The binder covered a patch of β-sheet on the DUF1795 domain-containing protein from Planctobacterium marinum, along with a neighboring helix and a largely nonpolar loop. Aromatic and aliphatic side chains shared this surface with several charged ones. All the structures and binding outcomes described here came from computation, and none was measured.

Target sequence: MADFDLFSVMSLSLPDSWQKDEPELVPDAALNMGANVPEITLFNSENEAGNLAIKCYQFETKGPEQQVQLLKSVYAETEQEEVAPSVYCGLEELKGEEEGEDIAVTRWLIAITKSDKQFTLLTFSHSVSVTDLDSDASNQDITAIENAIKQAKWR

Starting binder, a 68-residue minibinder: MLSEESKKKALKKIEKGAQELLDEGFDESTVENIAQIAAILAEDGEPDPEKALEKTEKVLKKAKEILR

Backbone model:
Amino acid sequence: MADFDLFSVMSLSLPDSWQKDEPELVPDAALNMGANVPEITLFNSENEAGNLAIKCYQFETKGPEQQVQLLKSVYAETEQEEVAPSVYCGLEELKGEEEGEDIAVTRWLIAITKSDKQFTLLTFSHSVSVTDLDSDASNQDITAIENAIKQAKWR
Amino acid sequence: MLSEESKKKALKKIEKGAQELLDEGFDESTVENIAQIAAILAEDGEPDPEKALEKTEKVLKKAKEILR
């Protein structure tokens, strides 16, 4: 197990077979909603069926009422679980296409509401070819990510 | 990745939803944050621009309902 301190907001433990990659480019937000540019970390495993991208978005807030309003917006269509005090997680499954290949995405939405002045949204996106979905390797990746979120230390 | 035409369509729908929230009396900084969250949820992990547009509208519409 290796520990990663990410974005000054969490400590995450992943199996030793996972390797942190350097992103070559920071993607622009396609919808251009006020230039909220995420910080990004990428992971691959030696036996991976897919890739993990973790993105961190931070929003200024004026108090607990705005925190509640943003939390409701994040989880408008997903069930939420409080995985630590003032830290929430929801899970969704998405389907996409990349360069003509059908992609299955498992996305965890994490909200950190520890400060009245800052709302943090993290997305954990595991992407795999649809043909590799439900493989042993893909399921092991997803299990490792779920365990990492449940065991993470949040700031 | 969205084409420029799909990006323009998505932005116009988000702006309309944001204006509706402003018209209902939500404060501008909240509306900006909600719109940014909607855009993030719509495009992060969702490369289909029509689905991104639908999700953006759904998130804004649901947020309006929840915030009452």
């Amino acid at each position: 197990m290796a520990d990663f301190d990410l974005f000054s907001v969490m400590s995450l433990s992943l199996p030793d077979s996972w390797q942190k990659d350097e992103p070559e480019l920071v993607p622009d937000a396609a919808l251009n909603m006020g230039a909220n540019v995420p910080e990004i970390t990428l992971f691959n495993s030696e036996n991976e069926a897919g890739n993990l991208a973790i993105k961190c978005y931070q929003f200024e807030t004026k108090g607990p009422e705005q925190q509640v309003q943003l939390l409701k917006s994040v989880y408008a269509e997903t069930e939420q679980e409080e995985v630590a005090p003032s830290v929430y997680c929801g899970l969704e499954e998405l389907k996409g296409e990349e360069e003509g290949e059908d992609i299955a995405v498992t996305r965890w939405l994490i909200a950190i509401t520890k400060s009245d002045k800052q709302f943090t949204l993290l997305t954990f996106s595991h992407s795999v070819s649809v043909t590799d979905l439900d493989s042993d390797a893909s399921n092991q990746d997803i299990t490792a990510i779920e365990n990492a979120i449940k065991q993470a230390k949040w700031r | 990745m969205l084409s420029e035409e799909s990006k323009k369509k998505a932005l116009k729908k988000i702006e309309k939803g944001a204006q509706e929230l402003l018209d209902e009396g939500f404060d501008e900084s909240t509306v900006e944050n909600i719109a940014q969250i909607a855009a993030i949820l719509a495009e992060d992990g969702e490369p289909d621009p029509e689905k991104a547009l639908e999700k953006t509208e759904k998130v804004l519409k649901k947020a309006k309902e929840i915030l009452r």

Binder helix 1 lay against the target loop carrying A30, L31 and M33. Helix 2 crossed target F59, L70 and V74, while helix 3 ran beside target Q69 to E77. Each round made substitutions in the parent, meaning the best binder so far.

## Round 1

D44Y + K62L replaced a loop aspartate that formed a salt bridge with target K55 and hydrogen bonds with target R107 and T123, and a lysine resting on target A76. The pair was predicted to be neutral and was not kept. Binder Y44 lay against target L94 and V105 in a shifted pose, while binder E43 took over the salt bridge, perhaps offsetting the loss.

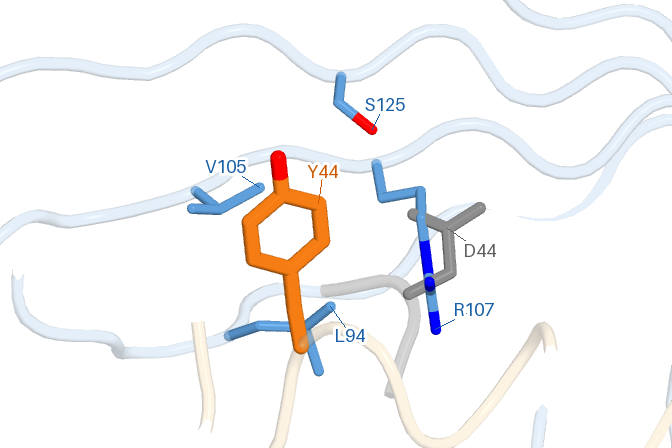
D44Y near target L94, V105 and R107, with the old binder overlaid on the new pose (old side chain gray, new orange, target blue). Dashes in these pictures mark polar contacts in a single prediction; only those that persist from model to model count as bonds in the text.

## Round 2

In L11F + D27E, the old leucine touched target L31, and the aspartate engaged target K62 and Q66. Predicted affinity was essentially unchanged, so the parent stayed. Binder E27 preserved both polar contacts, suggesting that either acid could serve, while binder F11 only grazed target A30.

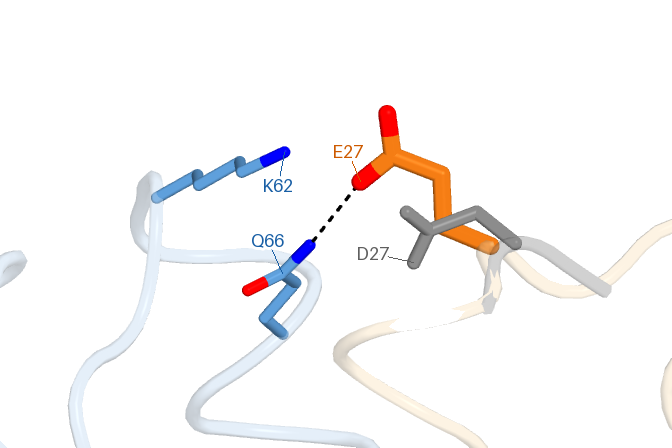
D27E beside target K62 and Q66.

## Round 3

A39L + D44N enlarged an alanine tucked against target L31 and M33 and removed the charge paired with target K55. Predicted affinity decreased, and both were discarded. The pose moved, binder L39 found no stable partner, and binder N44 traded polar bonds for contact with target L94. Crowding or the missing salt bridge could have been responsible.

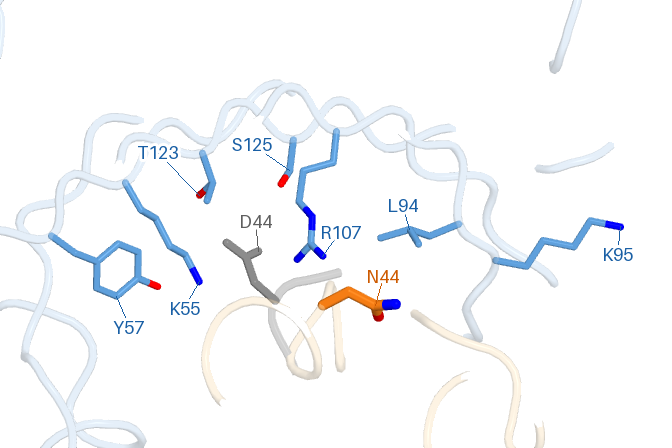
D44N among target K55, Y57, L94, R107 and T123.

## Round 4

I14V + I66S shortened two isoleucines, the first on target L31 and M33, the second on target K72 and A76. The calculation showed no preference, leaving the parent in place. Binder V14 skimmed target M33 and binder S66 still met target K72, so neither isoleucine appeared essential.

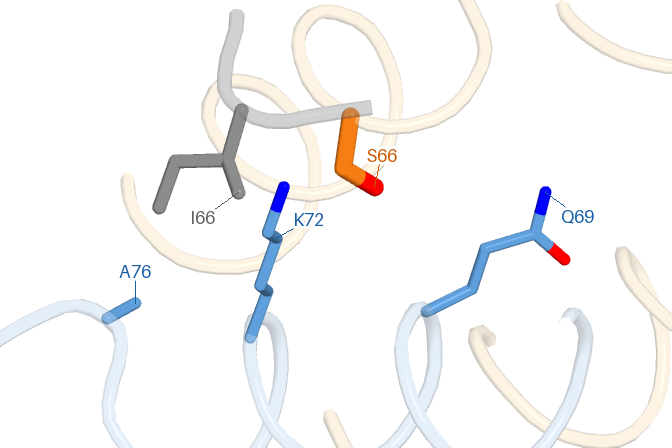
I66S with target Q69, K72 and A76.

## Round 5

I37N + K55W altered an isoleucine nestled among target F59, L70 and V74, and a lysine paired with target E92 near target R107. Predicted affinity was much lower, and the variant was dropped. It could not be placed reliably on the target. Burying a polar amide in a nonpolar patch is a plausible cost, though the bulky tryptophan may have contributed.

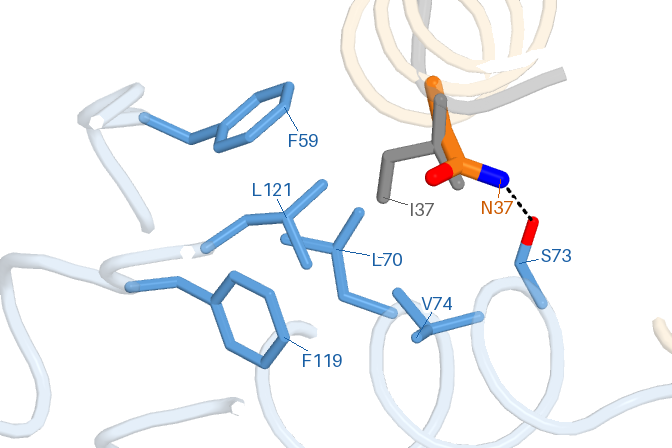
I37N with target F59, L70, V74 and L121.

## Round 6

L2K + K62R changed an N-terminal leucine lying on target A30 and L31, and the lysine on target A76. The design was predicted to bind about as tightly as the parent, which stayed. Binder K2 made no lasting contact, while binder R62 hydrogen-bonded to the backbone of target A76, possibly an even trade.

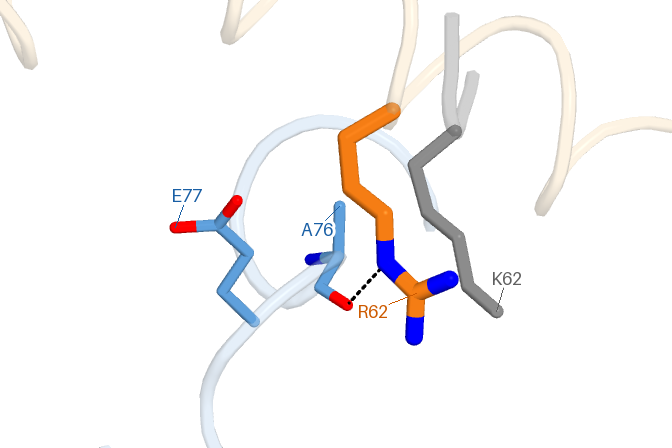
K62R beside target A76 and E77.

## Round 7

I34Y + A39V added bulk to helix 2, where the isoleucine brushed target L70 and S73 and the alanine met target L31 and M33. The calculation disfavored the pair, and it was set aside. Binder Y34 hydrogen-bonded to target Q69, and binder V39 touched target A30, M33 and A35. However, binder D27 and S29 lost their hydrogen bonds to target Q66, suggesting that the bulk disturbed the fit elsewhere.

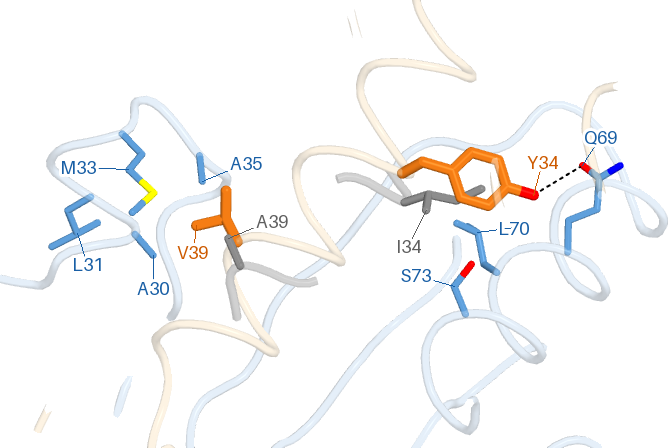
I34Y + A39V with target A30, M33, A35, Q69 and S73.

## Round 8

K7E + K58R replaced one lysine contacting target A30 and L31 and another leaning on target E77. Predicted affinity held steady, and neither was adopted. Binder R58 formed a salt bridge with target E77, which may have balanced the loss of binder K7's hydrogen bond to the target A30 backbone.

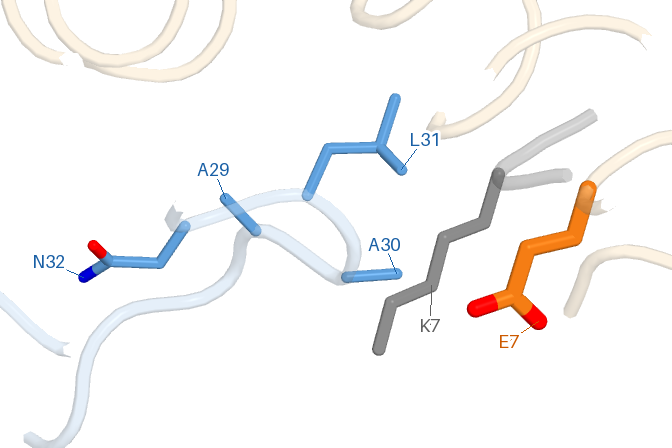
K7E near target A29, A30 and L31.

## Round 9

I37F + I40L reshaped the isoleucine on target F59, L70 and V74 and its neighbor on target Y57 and L121. The variant was predicted to bind far more weakly and was rejected. No dependable pose emerged. Since both replacements were hydrophobic, side-chain size or shape probably mattered.

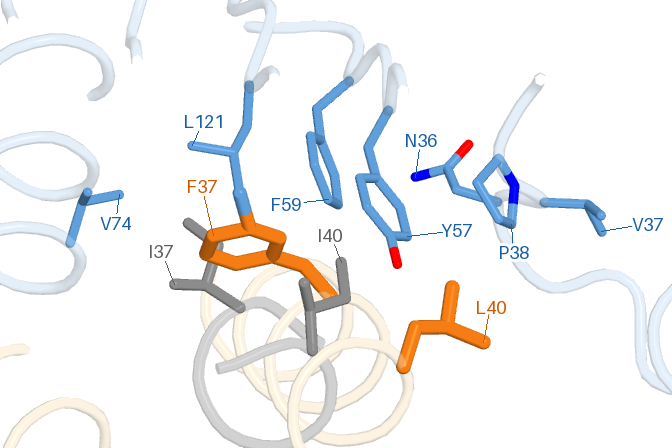
I37F + I40L with target Y57, F59, V74 and L121.

## Round 10

I34A + A39L trimmed the isoleucine near target L70 and S73 and enlarged the alanine facing target L31 and M33. This was predicted to be deleterious, so the parent remained. The binder's placement was uncertain. Every enlargement of binder A39 had accompanied a decline, hinting at limited room, although none was tested alone.

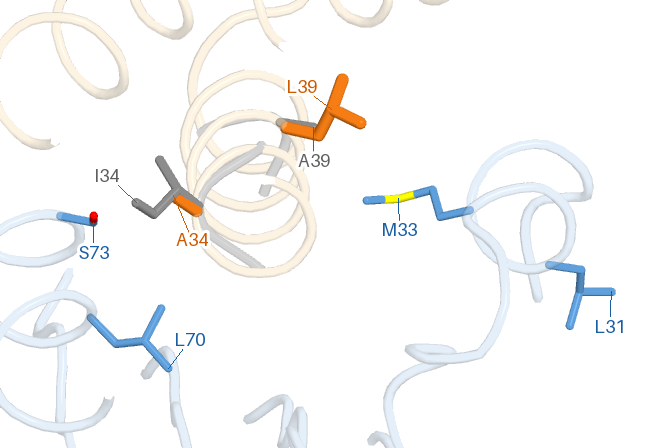
I34A + A39L with target L31, M33, L70 and S73.

## Round 11

K55R + V59R put two arginines on helix 3. The old lysine paired with target E92 but sat near positively charged target R107, and the valine scarcely reached target S73 and E77. Predicted affinity increased greatly, and this design became the parent.

Binder R59 hydrogen-bonded to the backbone of target S73 and V74, while binder R55 only brushed target E93 and L94. Arginine suits the exposed carbonyls at a helix end, so those bonds probably helped. Relief of repulsion with target R107 may also have contributed.

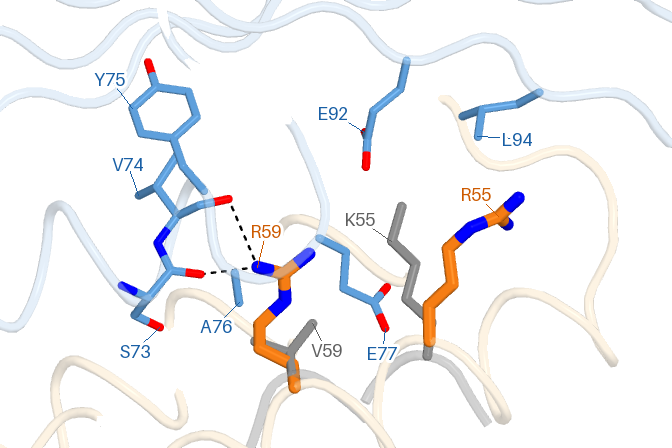
K55R + V59R with target S73, V74, E77, E92 and L94.

## Round 12

I34E + R59K replaced the isoleucine bordering target L70 and S73 and the arginine bonded to the target backbone. The calculation strongly disfavored them, and they were dropped. Binder E34 hydrogen-bonded to target S73, and binder K59 formed a salt bridge with target E77. These apparently could not repay the lost backbone bonds, the cost of a charge beside nonpolar residues, or both.

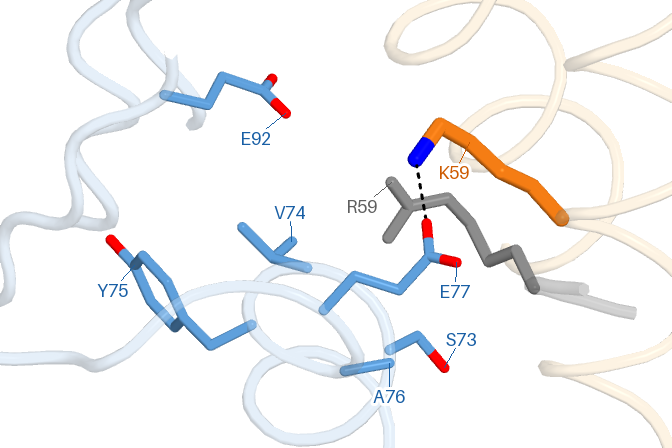
R59K near target S73, V74 and E77.

## Round 13

K58G + I66L removed the side chain on target E77 and altered the isoleucine now lying on target Q69, K72 and S73. Predicted affinity was lower, so the parent stood. Binder G58 lost contact, binder L66 moved to target A76, and binder R59 lost its bond to target S73. Glycine's flexibility may have loosened helix 3.

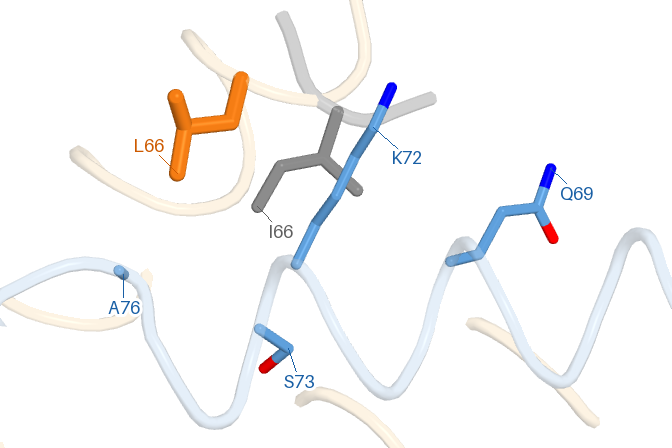
I66L with target Q69, K72, S73 and A76.

## Round 14

L11T + N33R changed a leucine now on target M33 and an asparagine that touched target F59 and L70 and hydrogen-bonded to the target E60 backbone. The design was predicted to bind more tightly and became the parent. Binder R33 kept the same partners, binder T11 made only faint contact, and binder Q36 gained a hydrogen bond to the target G34 backbone. These small differences did not clearly explain the gain.

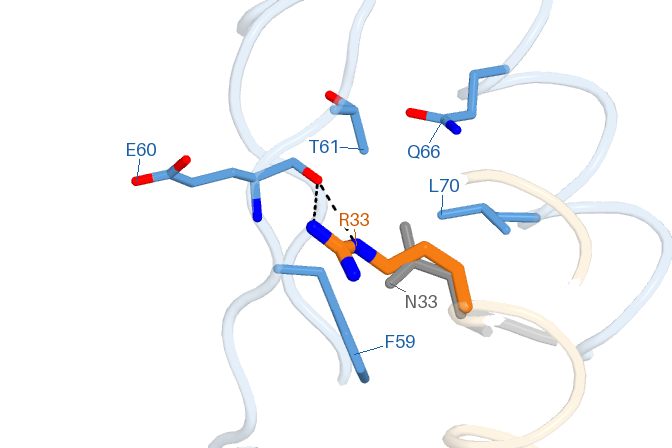
N33R with target F59, E60 and L70.

## Round 15

E43V + K58E exchanged residues resting on target A30 and E77, respectively. The predicted effect was neutral, and neither was carried forward. Binder V43 settled on target L31, perhaps compensating for repulsion between binder E58 and target E77.

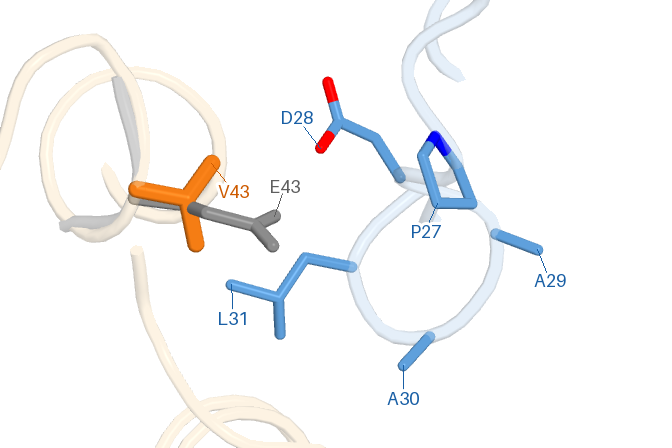
E43V beside target A29, A30 and L31.

## Round 16

L41I + E43V again replaced the glutamate on target A30, this time with the leucine on target R107 and L109. Predicted affinity decreased sharply, and the pair was discarded. Binder I41 touched target V74 and L109, and binder V43 met target D28 to A30, but binder K7 and A10 lost contacts with that loop. Because E43V had been tolerated in round 15, the β-branched isoleucine was the likelier cause.

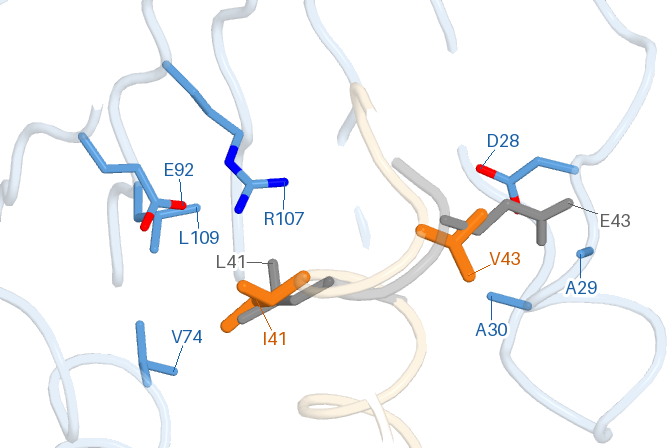
L41I + E43V with target A29, A30, V74, R107 and L109.

## Round 17

R59H + I66A shortened the arginine bonded to the target S73 backbone and the isoleucine on target Q69, K72 and S73. The calculation disfavored the variant, leaving the parent unchanged. Binder H59 kept that bond and added one to target E77, while binder A66 touched target K72 and A76. Binder K7 and A10 again lost loop contacts, so the cost may have arisen across the interface.

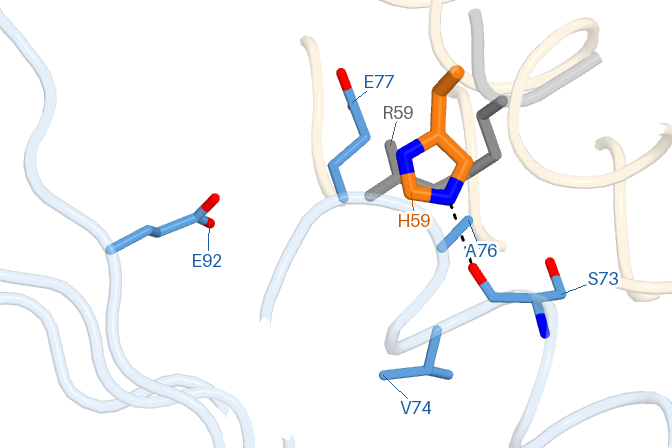
R59H near target S73, V74 and E77.

## Round 18

R55K + R59V restored the starting residues where one arginine grazed target E93 and L94 and the other bonded to target S73. Predicted affinity was far lower, so both arginines stayed. Binder K55 regained its salt bridge with target E92 and its closeness to target R107, while binder V59 made no backbone bond. This supported the pair's importance without separating their contributions.

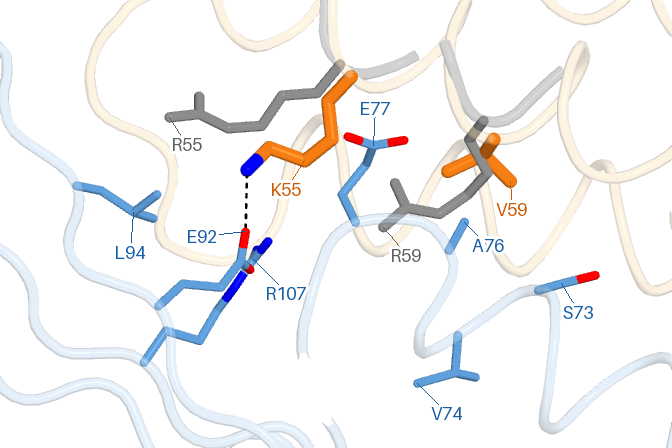
R55K + R59V with target S73, E92, L94 and R107.

## Round 19

R33L + I34M replaced the arginine on target F59, E60 and L70 and the isoleucine skimming target L70 and S73. Predicted affinity was about the same, and the parent was retained. Binder L33 lay on target F59, Q66 and L70, and binder M34 on target S73. Nonpolar contact may have made up for the lost hydrogen bond to target E60.

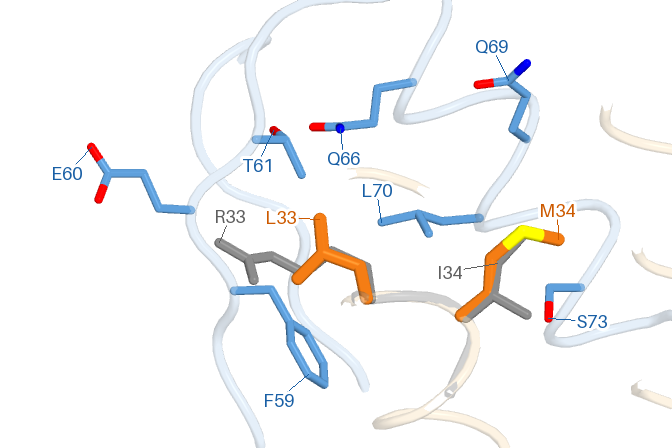
R33L + I34M with target F59, E60, Q66, L70 and S73.

## What the predictions favored

The best design came from round 14, carried L11T + N33R + K55R + V59R, and was predicted to bind much more tightly than the starting binder.

Final sequence: MLSEESKKKATKKIEKGAQELLDEGFDESTVERIAQIAAILAEDGEPDPEKALERTEKRLKKAKEILR

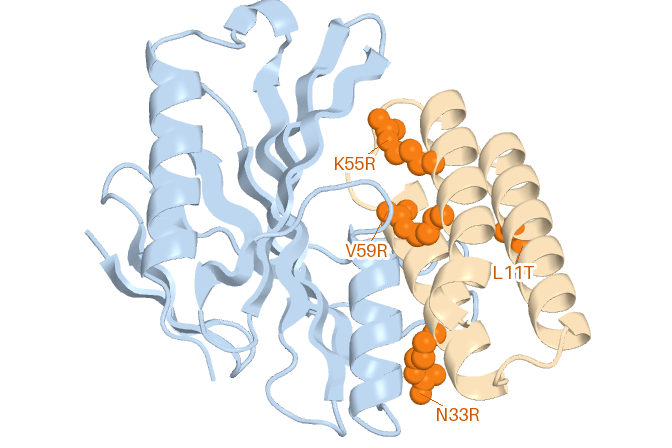
The final complex, with the target pale blue, the binder pale orange and side chains differing from the start as orange spheres.

The predictions favored a closely fitted nonpolar face on binder helix 2: I37 on target F59, L70 and V74, I40 on target Y57 and F59, L41 on target R107 and L109, and a small A39 against target L31 and M33. On helix 3 they favored arginines at 55 and 59 together, with the latter reaching the target backbone at S73.

Around this core, binder position 33 accepted arginine or leucine over target F59 and L70, and position 27 accepted either acid opposite target K62. Binder D44 supplied hydrogen bonds to the sheet, though tyrosine was tolerated. Binder positions 2, 7, 11 and 62 appeared permissive.

The changes to avoid, each inferred from paired substitutions, were polarity at binder position 37, reshaping at 37, 40 or 41, added bulk at 39, glycine within helix 3, and loss of R59.